A nanobody against a YCII-related domain-containing protein

The starting design is a nanobody of 124 residues that meets its target, a YCII-related domain-containing protein, mainly through CDR2, with support from CDR1 and CDR3. All structures and binding effects here are model predictions, and experiments might show something different.

Target sequence: MTQYLLSVNQPDGPPPPSVDLGKVMRDVNVVIAEMKASGAWVFNGGLHPASTATVLRLQAGDVLITDGPYAEGKEHVGGLCIINAPDLDAALEWGRKLARAISLPIEVRPFQEEAED

Starting nanobody: QVQLQESGGGLVQAGGSLRLSCATSTHISDINFFAWFRQAPGKEREFVAVLATTFSLTDYANSVKNRFTISRDNAKNTVYLQMNSLKPEDTAVYYCAAADDVDNSRDPDEYDNWGQGTQVTVSS

Computed backbone of the complex, before any changes:
Amino acid sequence: MTQYLLSVNQPDGPPPPSVDLGKVMRDVNVVIAEMKASGAWVFNGGLHPASTATVLRLQAGDVLITDGPYAEGKEHVGGLCIINAPDLDAALEWGRKLARAISLPIEVRPFQEEAED
Amino acid sequence: QVQLQESGGGLVQAGGSLRLSCATSTHISDINFFAWFRQAPGKEREFVAVLATTFSLTDYANSVKNRFTISRDNAKNTVYLQMNSLKPEDTAVYYCAAADDVDNSRDPDEYDNWGQGTQVTVSS
């Protein structure tokens, strides 16, 4: 079993007119319930907008604090889910279900494994 | 039935900020959708923002996007609307609404529980 991060990327613009939060949330809740029933679910959460982020950087021996997101751009991570899966193919199947439900790009990345032996 | 009570309205100059609060009678996690609507005199009630609680997804009217933020505090059973860069066009009575399920989250007819409203007035 390896942990995988499923990141939901949100554009800064409005959602497509054909997509409504009522249907999205019903479909997302079904996927989350399936994850939990199978034992794959570890955590999920939504983030506040990227404009609420704060960045800390080391500069010349000092830690400087600046408002706003680290990455420049029009899309940011808006939510995430962490799952256990036996391999990447199984994790990608969860990613497909979530992408269909939320109609937003899903990035799937494995966590580094613990040292064996 | 969930009871909703808005507060935090008032008079503010253009460019200013206000935070509206919507206190709920039940745990926020027991309700799937919270929304803010507003109504100016002689106009229909219009959508402002919605929060879907399970995954904290939000949607905003184009007129308020990037200026208003809907949020929640589960410990206080309160939903907020942070309003920044206020304009005279934002003058209205603001209503908090709740629903367990919606087919169109922007449609006020989908919401069964409403607060009494709080007045926001933005002067130039």

Numbering runs sequentially along each chain, without an antibody scheme. The binder's Phe33, Ala52, Thr54, Leu57 and Asp59 cover a helical patch formed by target Leu21, Gly22 and Met25. Binder Phe55 reaches a hydrophobic site between target Val8, on a strand, and the helical Val28 and Ile102. In CDR3, Asp101 and Asp103 form salt bridges with target Arg26. Each trial alters the best design so far, called the baseline.

Trial 1 makes F33S/V50Y. In CDR1, Phe33 rests on target Leu21, Gly22 and Met25, while Val50 in CDR2 grazes Leu21. The variant is predicted to bind worse. It has no reliable pose, so contacts cannot show whether lost hydrophobic cover or the added bulk of tyrosine matters more.

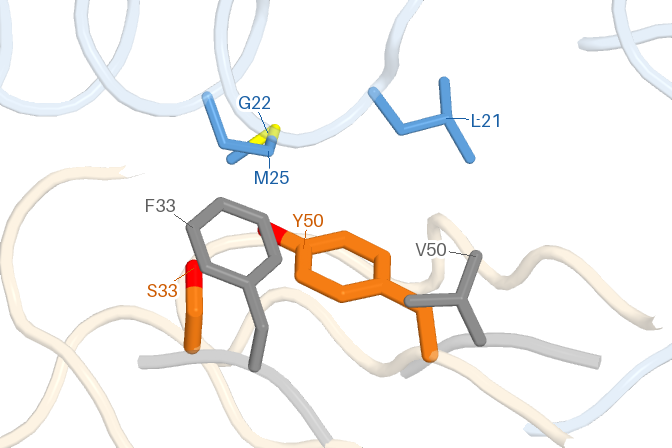
F33S/V50Y beside target Leu21, Gly22 and Met25, with old side chains gray, new ones orange and target residues blue. Here and below, any dashes link polar atoms that lie close in one sampled model; the discussion ignores those that don't recur across predictions.

Trial 2 tries V50L/T58V at two CDR2 positions that only brush target Leu21. The calculation disfavors the pair and cannot place the binder with confidence. Extra hydrocarbon near a leucine is apparently not enough, though the cause of the loss is unclear.

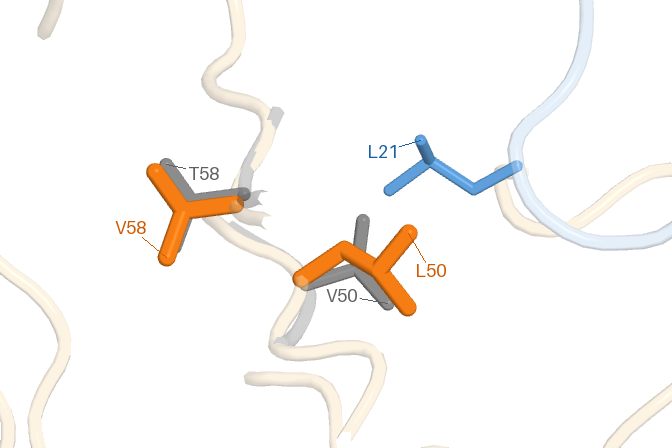
V50L/T58V near target Leu21, with the variant laid onto the baseline's pose.

Trial 3 introduces A52H/D101M. Binder Ala52 lies against target Met25, and Asp101 pairs with target Arg26. Predicted binding is worse, and the pose is uncertain. Histidine may crowd the helix, while methionine cannot keep the salt bridge; either could be responsible.

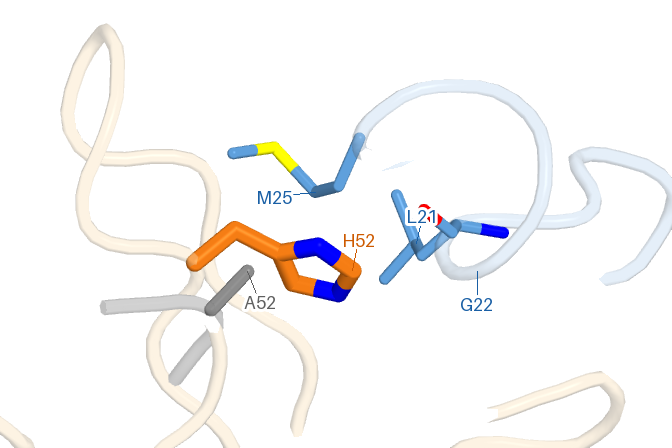
A52H with target Leu21, Gly22 and Met25.

Trial 4, F55I/R106D, replaces the CDR2 ring lying among target Val8, Val28 and Ile102, along with a CDR3 arginine that has no lasting target contact. This variant is disfavored, and no dependable complex emerges. A shorter, branched isoleucine may fill the site poorly, although the charge reversal could also contribute.

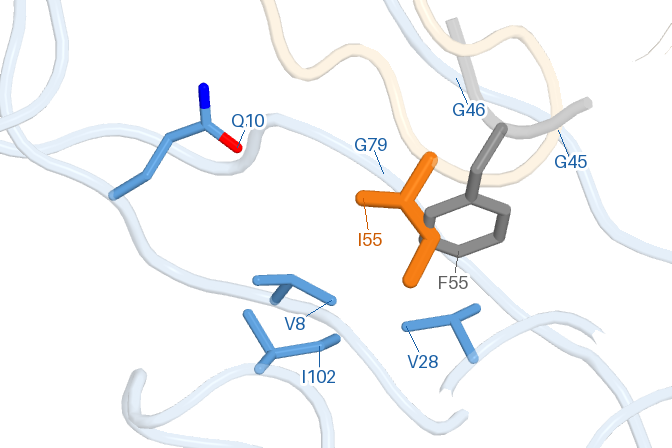
F55I among target Val8, Gln10, Val28 and Ile102.

Trial 5 makes F33L/D101N, changing the ring on target Leu21, Gly22 and Met25 and an aspartate paired with target Arg26. The design is predicted to bind far better and becomes the baseline. Leu33 keeps the contacts with Leu21 and Gly22, while Asn101 only skims Arg26. Binder Asn32 now lies against target Met25 and hydrogen-bonds to target Asn29, and binder Ala52 reaches Leu21. The smaller leucine may let the loops settle closer to the helix, but neither change is tested alone.

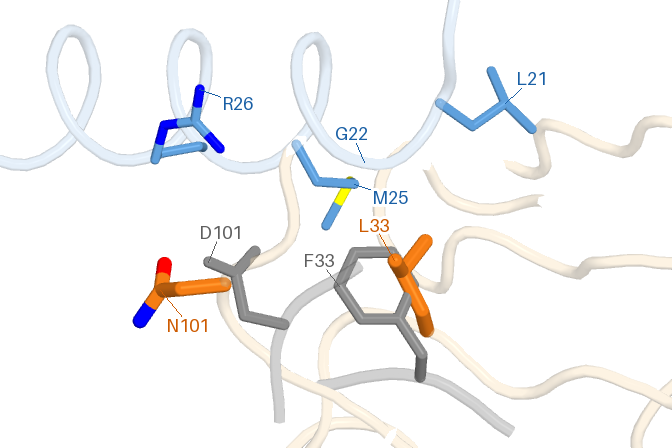
F33L/D101N with target Leu21, Gly22, Met25 and Arg26.

Trial 6 applies L33F/T58N. Binder Leu33 touches target Leu21 and Gly22, and Thr58 lightly meets target Pro14, Pro15 and Leu21. The calculation strongly disfavors the pair and leaves its placement unresolved. This fits a preference for leucine over the larger ring, though Asn58 may share the blame.

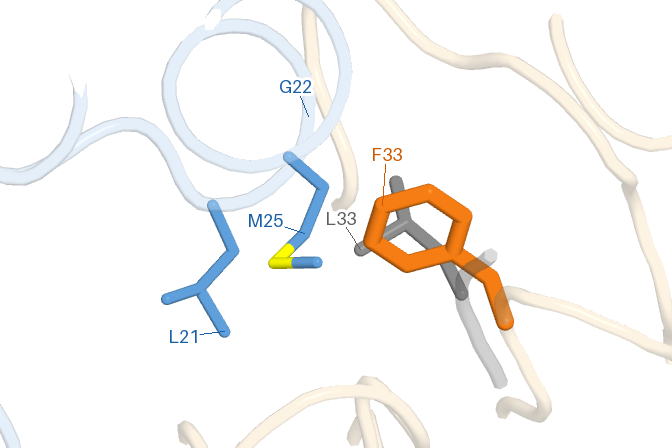
L33F beside target Leu21, Gly22 and Met25.

Trial 7 tests L57Q alone, at a CDR2 leucine touching target Gln10, Leu21 and Ile102. Predicted binding is about the same, and the baseline keeps leucine. Gln57 retains the Leu21 and Ile102 contacts but loses Gln10. Meanwhile target Gly46 gains a backbone hydrogen bond with binder Thr54 and a contact with binder Ser56, so gains and losses may cancel.

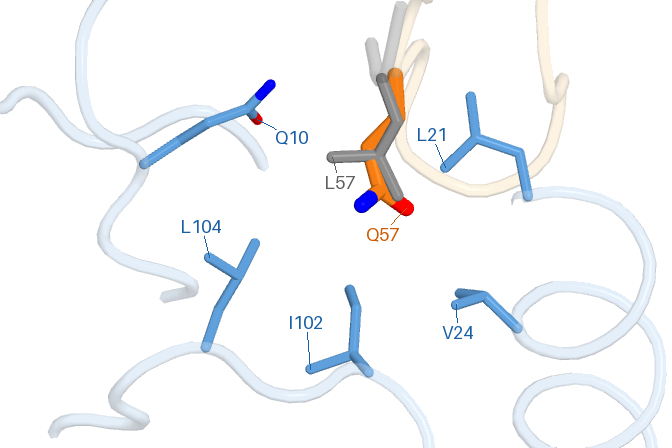
L57Q among target Gln10, Leu21, Val24, Ile102 and Leu104.

Trial 8 makes N32D in CDR1, where the asparagine leans on target Met25 and hydrogen-bonds to target Asn29. The change is favored and joins the baseline. Asp32 preserves both interactions, while binder Phe55 gains target Asn44 and binder Asp59 loses target Pro15. A carboxylate may accept the hydrogen bond more strongly than an amide, although the contacts alone do not settle the reason.

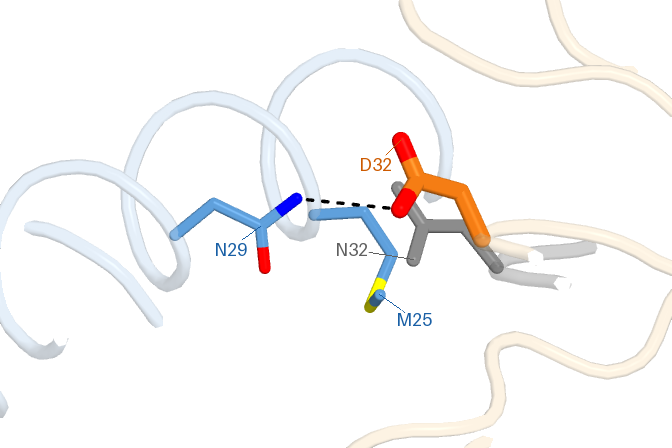
N32D with target Met25 and Asn29.

Trial 9 introduces V50D/A52L. Binder Val50 sits at the edge of target Leu21, and Ala52 fits against target Leu21 and Met25. The variant is predicted to bind far worse, with no trustworthy pose. Burying a charge and forcing leucine into a space suited to a methyl group are both plausible costs.

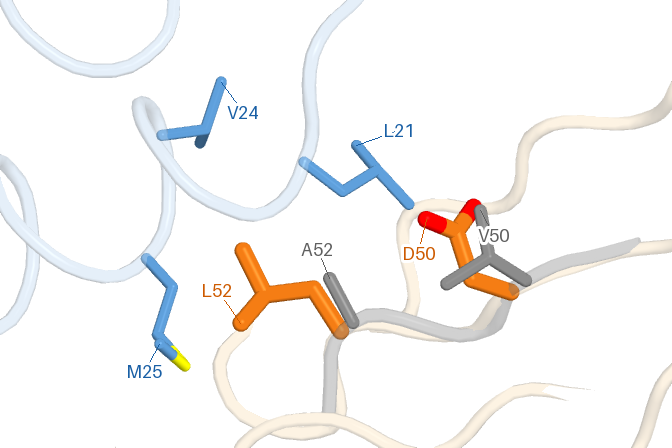
V50D/A52L near target Leu21, Val24 and Met25.

Trial 10 tries D59N/S105L. In CDR2, Asp59 contacts target Leu21; in CDR3, Ser105 makes backbone and side-chain hydrogen bonds to target Asp20. The pair is heavily disfavored, and its binding geometry is uncertain. Leucine has no hydroxyl to offer Asp20, but its bulk or the lost charge at binder position 59 could matter too.

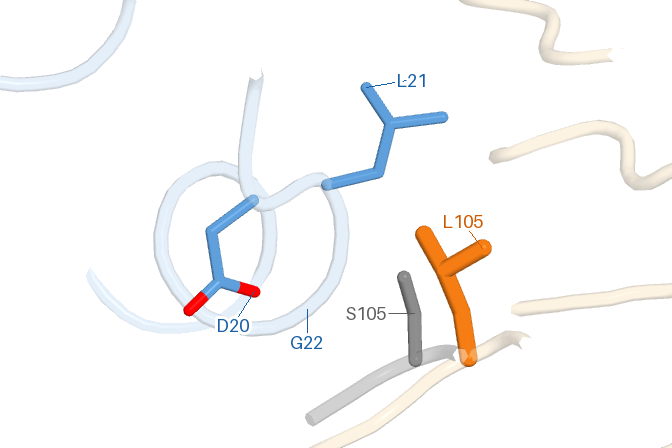
S105L beside target Asp20, Leu21 and Gly22.

Trial 11, L33N/T58V, alters a leucine resting on target Leu21 and a threonine that just reaches it. Predicted binding is far worse, and no convincing arrangement is found. A polar amide probably suits this hydrophobic patch poorly, although T58V also appears in the disfavored pair of trial 2.

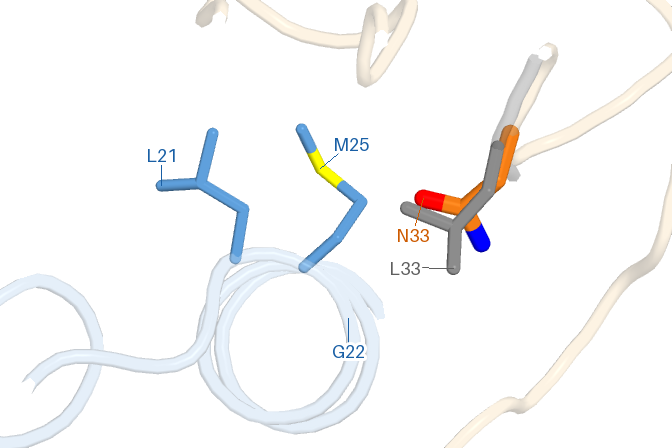
L33N with target Leu21, Gly22 and Met25.

Trial 12 makes D32F/F55P. Binder Asp32 engages target Met25 and Asn29, while Phe55 is surrounded by target Val8, Val28, Asn44, Gly79, Leu80, Leu98 and Ile102. The calculation strongly disfavors the variant and yields no reliable complex. Phenylalanine cannot reproduce the aspartate's hydrogen bond, and proline probably leaves the hydrophobic site underfilled while constraining the loop.

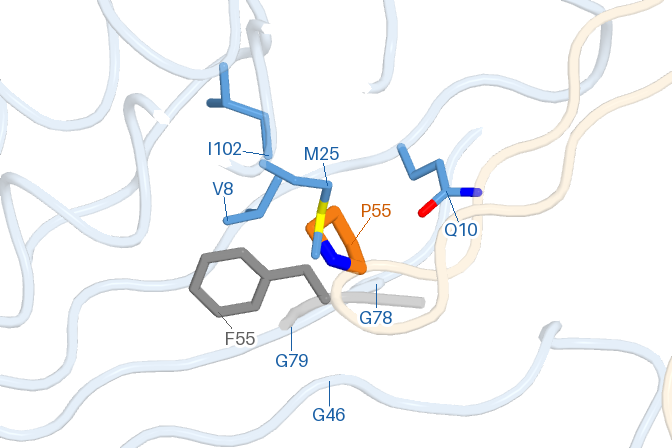
F55P among target Val8, Gln10, Met25, Gly46, Gly79 and Ile102.

Trial 13 applies L57Q/D103W. Binder Leu57 touches target Leu21 and Ile102, and Asp103 forms a salt bridge with target Arg26. The design is predicted to bind better, and both changes enter the baseline. Gln57 keeps the leucine's contacts and adds target Leu104, while Trp103 lies against Arg26. Binder Asp59 regains target Pro15, and binder Val102 meets target Gly22. Since L57Q alone makes little difference on an earlier baseline, tryptophan is the likelier contributor, perhaps through a cation–π interaction with the arginine.

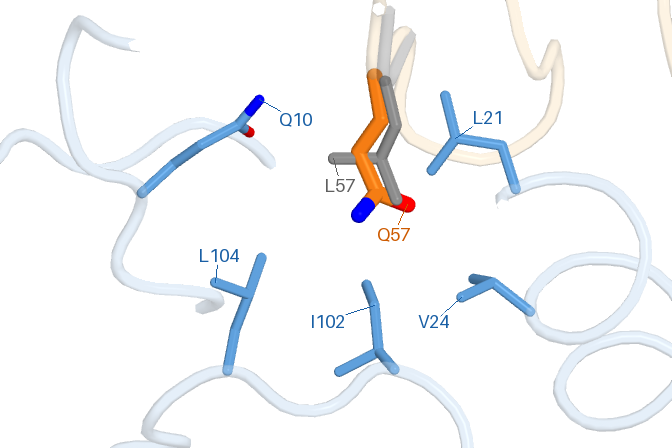
L57Q with target Gln10, Leu21, Val24, Ile102 and Leu104.

Trial 14 introduces T58D/S105A. Binder Thr58 grazes target Pro15 and Leu21, and Ser105 hydrogen-bonds to target Asp20. The pair is disfavored. Asp58 remains peripheral; Ala105 keeps the backbone bond and touches Leu21 but loses the side-chain bond. The missing hydroxyl, or a new charge near nonpolar residues, may outweigh the added contact.

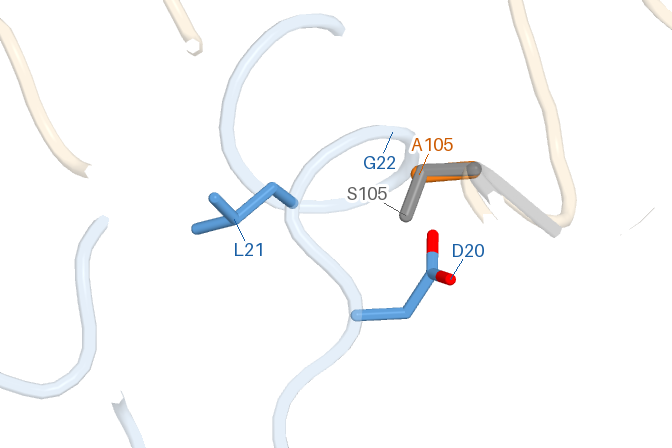
S105A beside target Asp20, Leu21 and Gly22.

Trial 15, F55L/N101D, changes the ring set among target Val8, Val28, Asn44, Gly45, Gly79, Leu80 and Ile102, and the asparagine skimming target Arg26. The variant is predicted to bind worse. Of the ring's partners, Leu55 retains only Ile102, and binder Thr54 loses its backbone bond to target Gly46. Asp101 does not recover its original salt bridge. The contacts suggest that leucine is too small for the site, though its effect is not isolated.

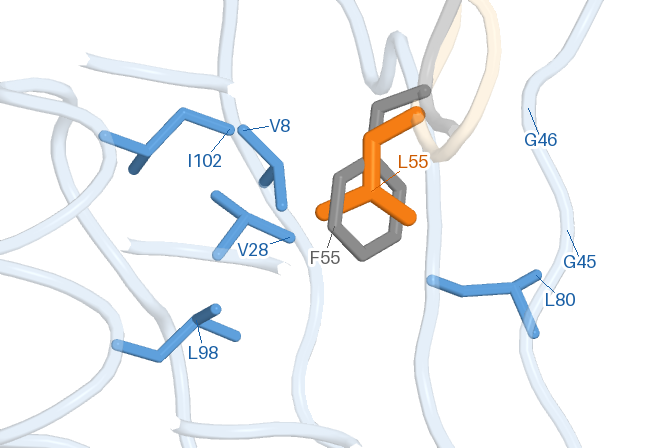
F55L among target Val8, Val28, Gly46, Leu80, Leu98 and Ile102.

Trial 16 makes T53M/W103I. In CDR2, Thr53 brushes target Met25; in CDR3, Trp103 rests on target Arg26. The calculation strongly disfavors the pair. Met53 and Ile103 keep those same partners, so the contacts do not explain the loss. Removing the aromatic face from the arginine, or straining CDR2 with methionine, may be the cause.

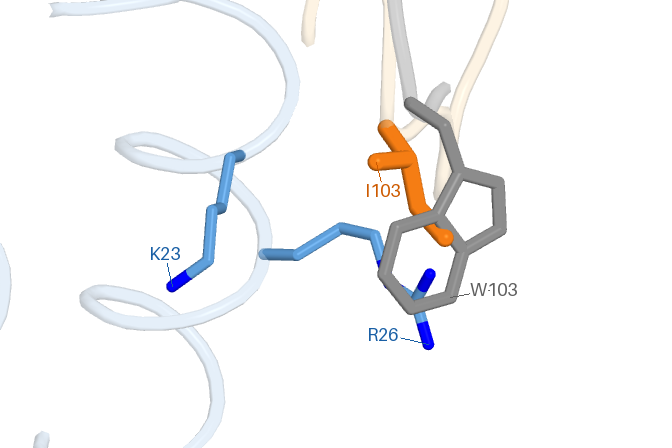
W103I with target Lys23 and Arg26.

The best design overall is that of trial 13, carrying N32D/F33L/L57Q/D101N/D103W. It is predicted to bind far better than the start, with moderate confidence in the modelled interface.

Final nanobody: QVQLQESGGGLVQAGGSLRLSCATSTHISDIDLFAWFRQAPGKEREFVAVLATTFSQTDYANSVKNRFTISRDNAKNTVYLQMNSLKPEDTAVYYCAAADNVWNSRDPDEYDNWGQGTQVTVSS

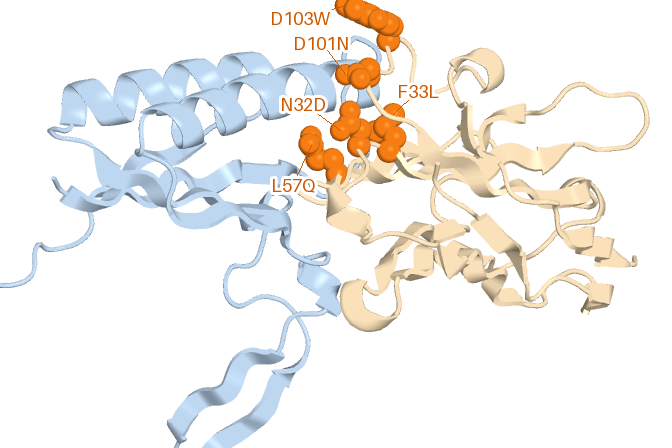
The final complex, with the target pale blue, the binder pale orange and side chains that differ from the start as orange spheres.

For this target, the predictions favor a binder anchored by Phe55 in the hydrophobic site around target Val8, Val28 and Ile102, with the neighboring Thr54 backbone bonded to target Gly46. Over target Leu21 and Met25, they favor modest nonpolar side chains, the binder's Leu33 and Ala52, while position 57 accepts leucine or glutamine. Polar partners flank this core: binder Asp32 for target Asn29, and binder Ser105 for target Asp20. Target Arg26 appears to need no salt bridge, since the favored binder offers it aromatic Trp103 and neutral Asn101.

The cautions are less certain because they come from paired changes. The predictions disfavor binders that lose the ring at 55 or 103, put a polar residue or a ring in place of Leu33, enlarge Ala52, remove the hydroxyl at 105, or carry the tested replacements of Val50 and Thr58, however lightly those two touch the target.